Designing a minibinder against Corynebacterium adenine phosphoribosyltransferase

The surface this binder covers on Corynebacterium adenine phosphoribosyltransferase consists mostly of loops, with contributions from strands and a helix. It mixes aromatic and aliphatic side chains with several glutamates and an arginine.

Target sequence: MSEQALSTFDRAREALDKKTRYVQDFPEKGVLFEDLTPVLGDAESFVAVVDAMAEAAEKLNAEIIGGLDARGFLLGSAVAYKLGLGVLAIRKKGKLPPPVVTQEYELEYGTAALELPSEGIDIAGKNIVLIDDVLATGGTLGAARKLIESCDGHVSGYVLAIEVPGLGGRDNLGDRPVIVVRDPQ

Starting binder, 66 residues: GEAEEIRSLAEALARVIRHLRRKGILKKSPAEIRALAFSLTKRQLKGYLRYVYLDFPAVFDEPDDQ

Backbone model:
């Protein structure tokens, strides 16, 4: 990121730091939960985060913003709107009427699937930047990439607001750029 | 102490993952679930518990296994 990005990303990091609701001992004793709801609900903080993520997506040459079901829809649609781009809503299995393209993925604690319509979307040859609020294991983002590639789209990178430490997400996505607005620490 | 905290976190994670198995979300056996939970560091346990809550908050309100 450039020195000018310090001002944009610094504002977004400050907004995340100030407005995130921290809940100690939730959902279990010893866990510190980070609730982004107040960040999204505060206009100044929401704009700051969207601006940073939009700048990142633009540097990744986004032509379409991919938003992950469901939490990625809020930030993803806002970034797409700011950049004048469409948003690709990447849905969890069973949320779309057939026909669909499906991509299964393994989680440490389960198997899940993502879907796109097999008709009516035009992403072939397009650069897609994937957006979600939290980078955890990277499994969902990796599956979204495989799904997009099965439709001849290209994932040029990933933009996230925050990262859960210790889950290896960056390493699991390491062959495309991963930009996180607020790194752990 | 720390060993008790790690054990408590691992038991919590194993419990919520077993519930995901009962709901059909997870394919792992009960033995595999326990092995996973008890192989993790404290940092990983906290991260997974936070992440599972983001995806499946209701499993944290379920009764313990029989």
């Amino acid at each position: 990121m450039s020195e000018q990005a310090l001002s944009t990303f610094d504002r977004a990091r400050e907004a995340l730091d100030k407005k995130t609701r921290y809940v100690q001992d939730f959902p279990e004793k010893g866990v510190l939960f980070e609730d982004l709801t107040p960040v999204l609900g505060d206009a100044e903080s929401f704009v700051a985060v969207v601006d940073a993520m939009a700048e990142a997506a633009e540097k990744l040459n986004a032509e379409i913003i991919g938003g992950l079901d469901a939490r990625g829809f809020l930030l993803g649609s806002a970034v797409a709107y700011k950049l004048g781009l469409g948003v690709l809503a990447i849905r969890k299995k069973g949320k779309l009427p057939p026909p669909v393209v499906t991509q299964e993925y393994e989680l440490e604690y389960g198997t899940a699937a993502l879907e796109l319509p097999s008709e009516g979307i035009d992403i072939a040859g397009k650069n897609i930047v994937l957006i979600d609020d939290v980078l955890a294991t990277g499994g969902t983002l990796g599956a979204a990439r495989k799904l997009i590639e099965s439709c001849d789209g290209h994932v040029s990178g990933y933009v996230l607001a925050i990262e859960v430490p210790g889950l290896g997400g960056r390493d699991n996505l390491g062959d495309r750029p991963v930009i996180v607005v607020r790194d752990p620490q | 102490g720390e060993a008790e905290e790690i054990r408590s976190l691992a038991e919590a994670l194993a419990r919520v993952i077993r519930h995901l198995r009962r709901k059909g979300i997870l394919k792992k056996s009960p033995a595999e679930i326990r092995a996973l939970a008890f192989s993790l560091t404290k940092r990983q346990l906290k991260g997974y518990l936070r992440y599972v809550y983001l995806d499946f908050p209701a499993v944290f309100d379920e009764p313990d296994d029989q």

The binder's third helix lies across target residues V31, F33, R71 and Y109, while neighbouring segments reach target E28, E108 and T111. All structures and binding outcomes described here are computed, and none is measured. Each candidate is made from, and compared with, the parent sequence, meaning the best design so far.

1. Binder L54, on the third helix, rests against target F33, R71 and V134. What does the substitution L54M do?

Prediction: Modelled affinity decreases, and the parent sequence stays. The candidate has no reliably placed complex, so contacts cannot explain the result. Possibly the branched shape of leucine fits this site better than flexible methionine.

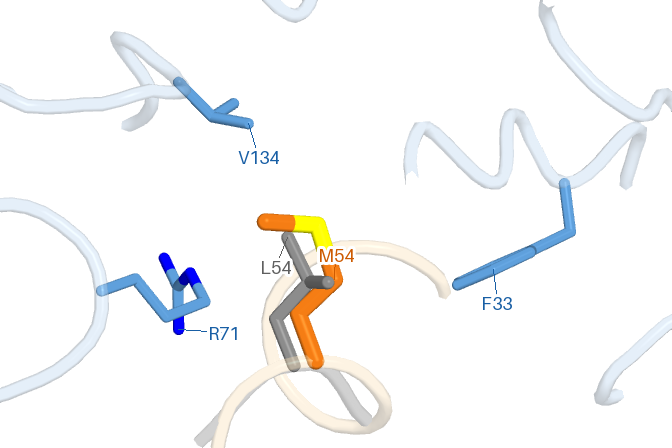
L54M beside target F33, R71 and V134, with the old side chain in gray, the new one in orange and target residues in blue. These views use one predicted model apiece and draw its polar contacts as dashes; the text counts only contacts that most of the models share.

2. Binder Y51, a turn earlier in that helix, touches target Y109, A136 and T137. How does Y51A fare?

Prediction: The modelled interface improves, and Y51A is carried forward. A51 touches only target Y109, and binder D55 now meets that ring too. A small side chain may let the helix settle more comfortably, outweighing the contacts given up.

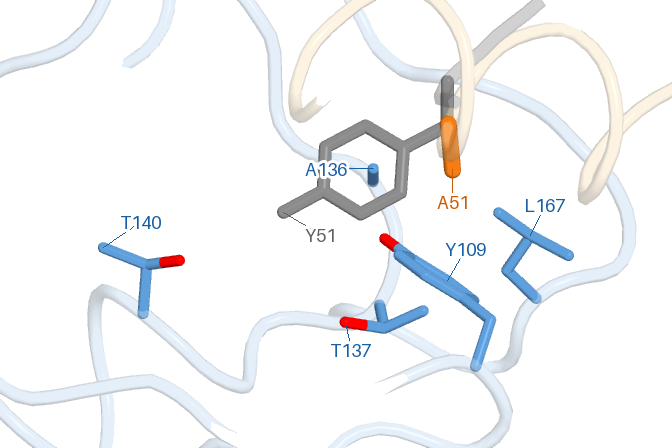
Y51A with target Y109, A136, T137, T140 and L167.

3. Binder L20, on the first helix, contacts target Y109, while binder L54 meets target F33, R71 and V134. What follows from making both aromatic, with L20Y and L54F?

Prediction: The pair is expected to reduce affinity greatly and is dropped. Both rings keep the leucines' partners; binder I25 gains contact with target T111, and binder L26 loses target Y109. Extra bulk may disturb the fit, but neither substitution can be blamed alone.

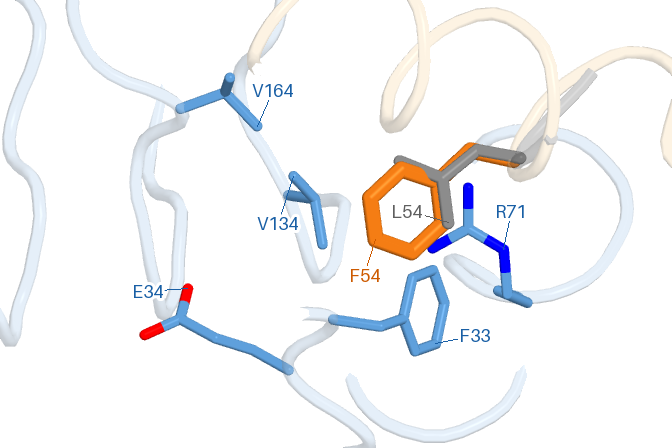
L54F among target F33, E34, R71, V134 and V164.

4. Binder Y48, on the third helix, lies against target E108, Y109 and L167. What is the effect of Y48K?

Prediction: Computed affinity decreases sharply, so tyrosine stays. K48 forms a salt bridge with target E108 but leaves Y109 and L167. Binder L20 and A51 also lose target Y109, and the backbone hydrogen bond to target T111 shifts from binder I25 to K27. The ring probably organizes this region in a way that new charge pairs cannot replace.

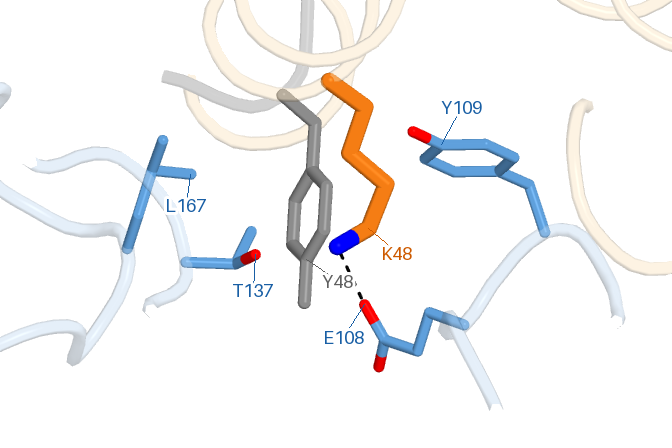
Y48K with target E108, Y109, T137 and L167.

5. Binder G47, also on the third helix, only grazes target V164, P165 and L167. What happens when G47A adds a methyl group?

Prediction: The modelled interface deteriorates, and glycine is retained. A47 contacts target L167, but among other shifts, binder R50 loses target E34 and V164, and binder I25 loses its backbone bond to target T111. Although alanine generally favors helices, there may be too little room for it here.

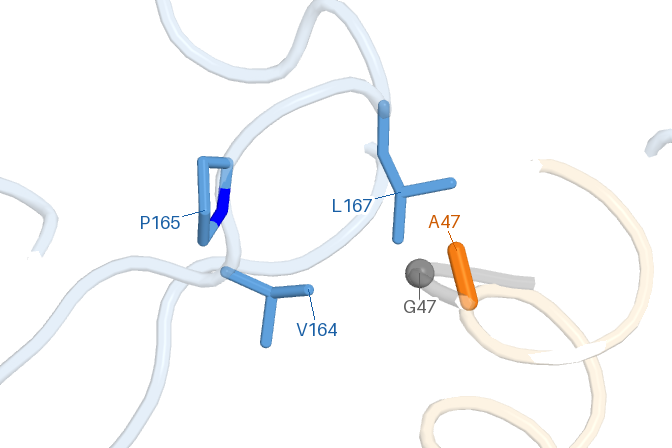
G47A facing target V164, P165 and L167.

6. Binder R50, on the third helix, touches target V31 and V164 and forms a salt bridge with E34. Binder L54 contacts target F33, R71 and V134. How do R50D and L54A perform together?

Prediction: A large decrease in affinity is expected, leaving the parent sequence in place. No dependable binding arrangement emerges to explain it. Aspartate could repel target E34 and alanine could leave a gap, but their effects cannot be separated.

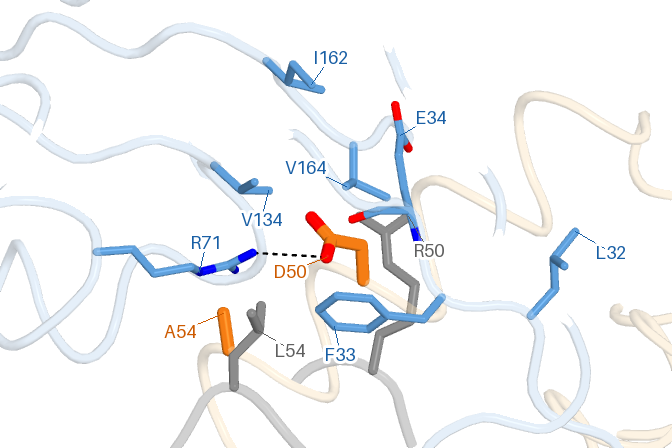
R50D and L54A near target F33, E34, R71, V134 and V164.

7. Binder R50 still pairs with target E34 and touches V31 and V164. What comes of R50I, which removes its charge?

Prediction: Computed affinity increases, and R50I joins the parent sequence. I50 gives up the salt bridge and sits against target V31, F33 and V164. A compact, branched hydrocarbon seems to suit this nonpolar patch better than a long, charged chain.

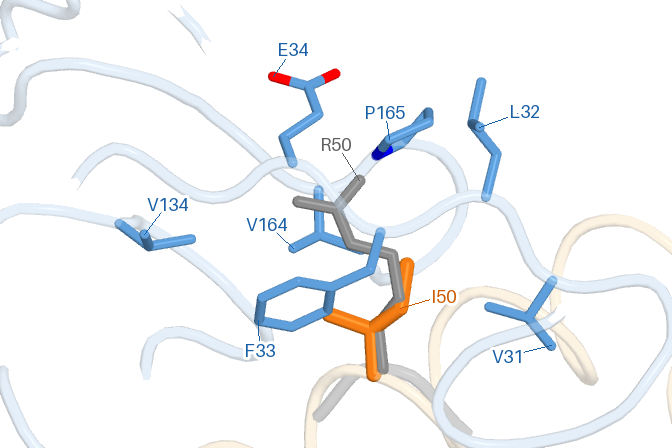
R50I with target V31, F33, E34 and V164.

8. Binder L54 touches target F33, R71 and V134, and its backbone now accepts a hydrogen bond from R71. How does L54K compare?

Prediction: This substitution is expected to reduce affinity and is not kept. K54 retains those neighbours and forms a salt bridge with target D133, while binder I50 loses target V164. Placing a positive charge close to target R71, amid nonpolar groups, likely costs more than the bridge returns.

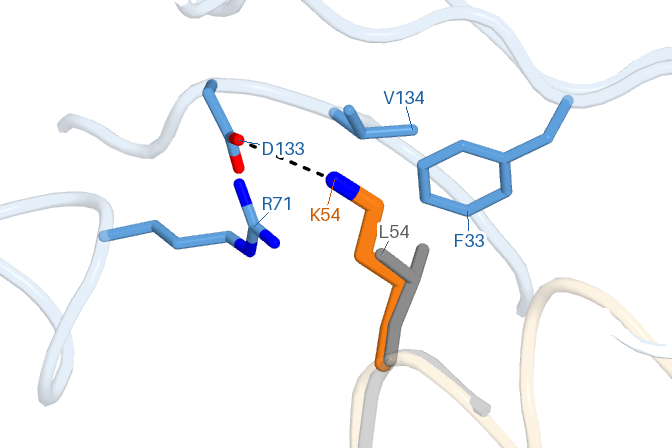
L54K beside target F33, R71, D133 and V134.

9. Binder I50 is in contact with target V31, F33 and V164. What does another nonpolar side chain do in I50M?

Prediction: Modelled affinity decreases, so isoleucine remains. M50 keeps only target F33, which suggests that shape matters here as well as hydrophobicity.

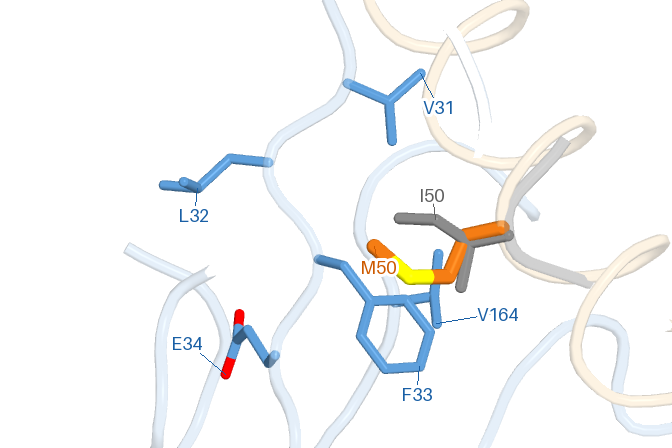
I50M among target V31, L32, F33, E34 and V164.

10. On the third helix, binder R43 leans on target P165 and G166, and binder A51 touches target Y109. What results from R43L together with A51Y?

Prediction: The modelled interface deteriorates, and neither is adopted. L43 keeps the same partners. Y51 adds target A136, T137 and L167, but binder I25 loses its contact with target G110 and its hydrogen bonding to T111. Crowding by tyrosine would agree with candidate 2, though R43L may contribute.

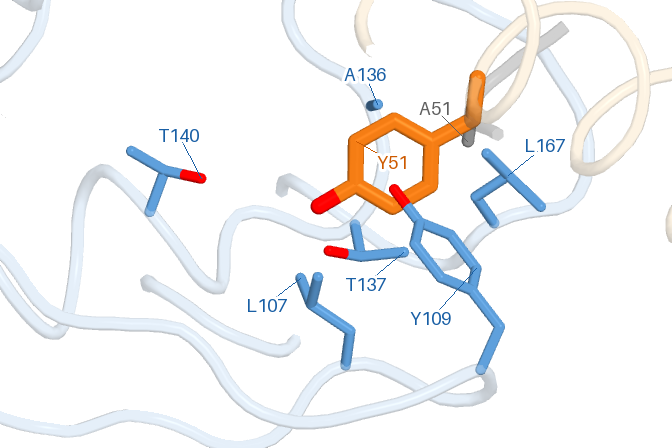
A51Y with target Y109, A136, T137 and L167.

11. Binder L26, in the loop after the first helix, touches target Y109 and G110. Binder L36, on the second helix, touches target E108. Where do L26V and L36F lead?

Prediction: Together they are expected to enhance affinity, and both are carried forward. V26 contacts only target Y109, and F36 stays against target E108. These contacts do not explain the gain or show which substitution supplies it.

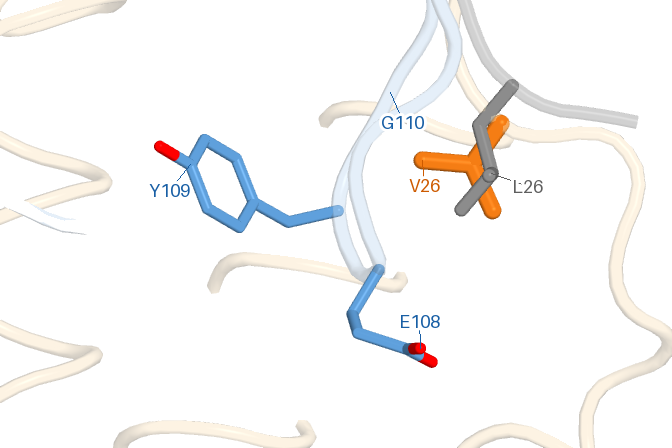
L26V alongside target E108, Y109 and G110.

12. Binder R15, on the first helix, forms a salt bridge with target E28. What does R15K do?

Prediction: Expected affinity is about the same, and the parent sequence stands. K15 makes no lasting contact with the target, so this bridge probably contributes little.

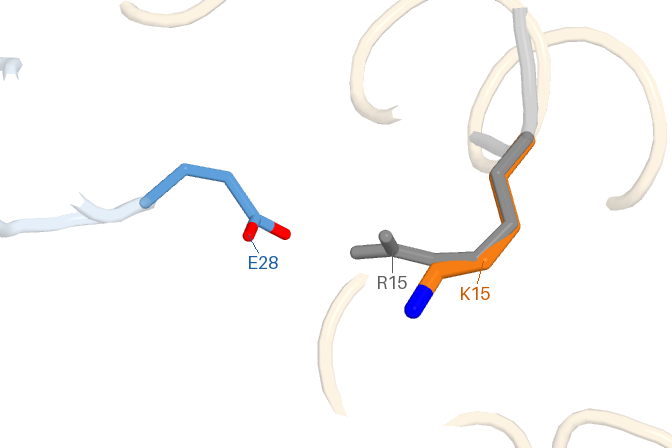
R15K and target E28.

13. Binder V26 rests on target Y109. How does the much larger side chain of V26W fare?

Prediction: The modelled interface holds roughly steady, and valine is kept. W26 also touches target Y109; the binder's loop presumably has room for the added bulk without gaining from it.

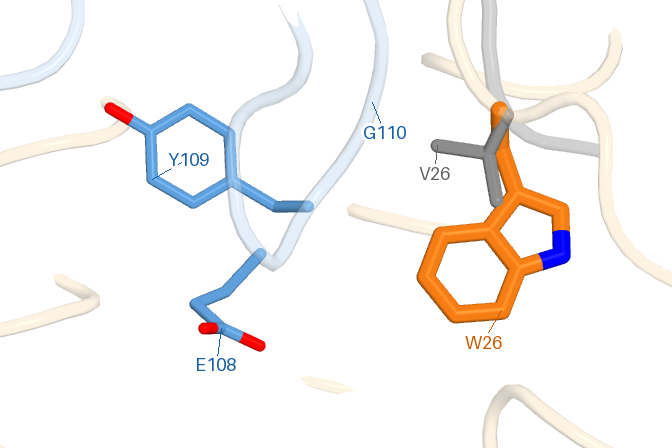
V26W next to target E108, Y109 and G110.

14. Binder A51 meets the same target residue, Y109, from the third helix. What is the effect of A51W?

Prediction: Computed affinity decreases steeply, so alanine stays. W51 reaches target L107, Y109, A136 and T137, but binder Y48 and D55 lose target Y109, and binder I25 loses target G110. As with tyrosine here, the large ring appears to make its contacts at its neighbours' expense.

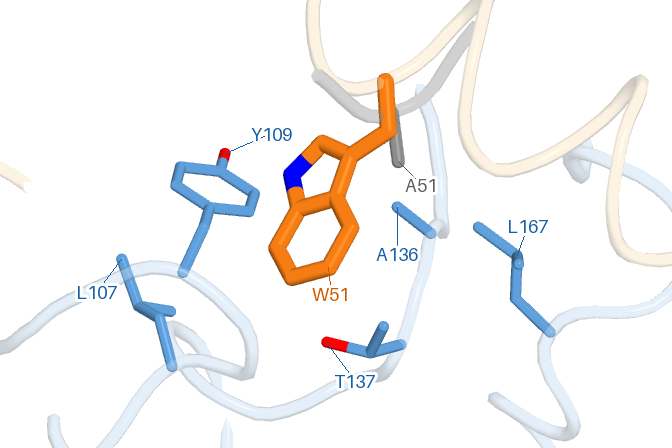
A51W among target L107, Y109, A136, T137 and L167.

15. Binder R43 lies against target P165 and G166. What happens when R43E reverses its charge?

Prediction: Modelled affinity is essentially unchanged, and the parent sequence is retained. E43 touches the same uncharged residues, suggesting that the sign of the charge matters little here.

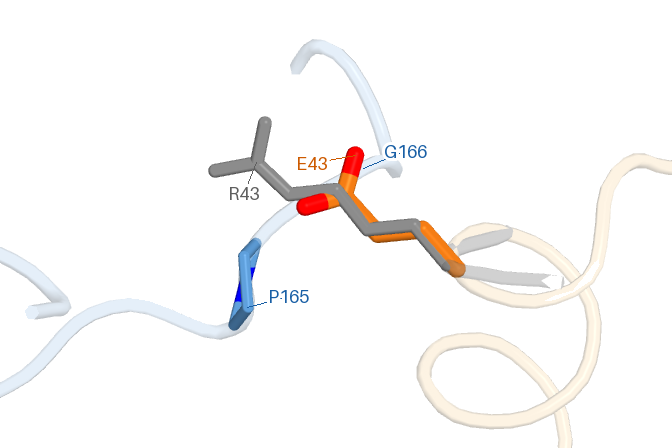
R43E beside target P165 and G166.

The best design overall is candidate 11, which carries L26V, L36F, R50I and Y51A. Its interface is modelled with confidence, and its predicted affinity is far higher than that of the starting binder.

Final sequence: GEAEEIRSLAEALARVIRHLRRKGIVKKSPAEIRAFAFSLTKRQLKGYLIAVYLDFPAVFDEPDDQ

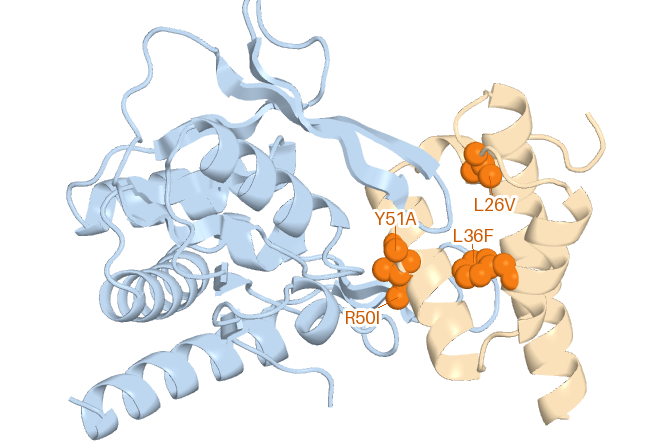
The whole final complex, with the target in pale blue, the binder in pale orange and side chains that differ from the start as orange spheres.

The predictions favor a binder whose third helix fits closely against this target. Binder position 48 is best served by an aromatic ring spanning target E108, Y109 and L167. Isoleucine is preferred at binder position 50, against target V31, F33 and V164, and leucine at 54, against target F33, R71 and V134. Small residues are favored alongside them: glycine at 47 and alanine at 51.

Beyond that helix, binder V26 and F36 are favored as a pair, and the backbone hydrogen bond from binder I25 to target T111 seems worth preserving, since several poorer candidates lose it. Binder positions 15, 26 and 43 tolerate the single substitutions tried. The predictions argue against bulk at binder 47 or 51, methionine at 50 or 54, and lysine at 48 or 54, even where it gains a salt bridge.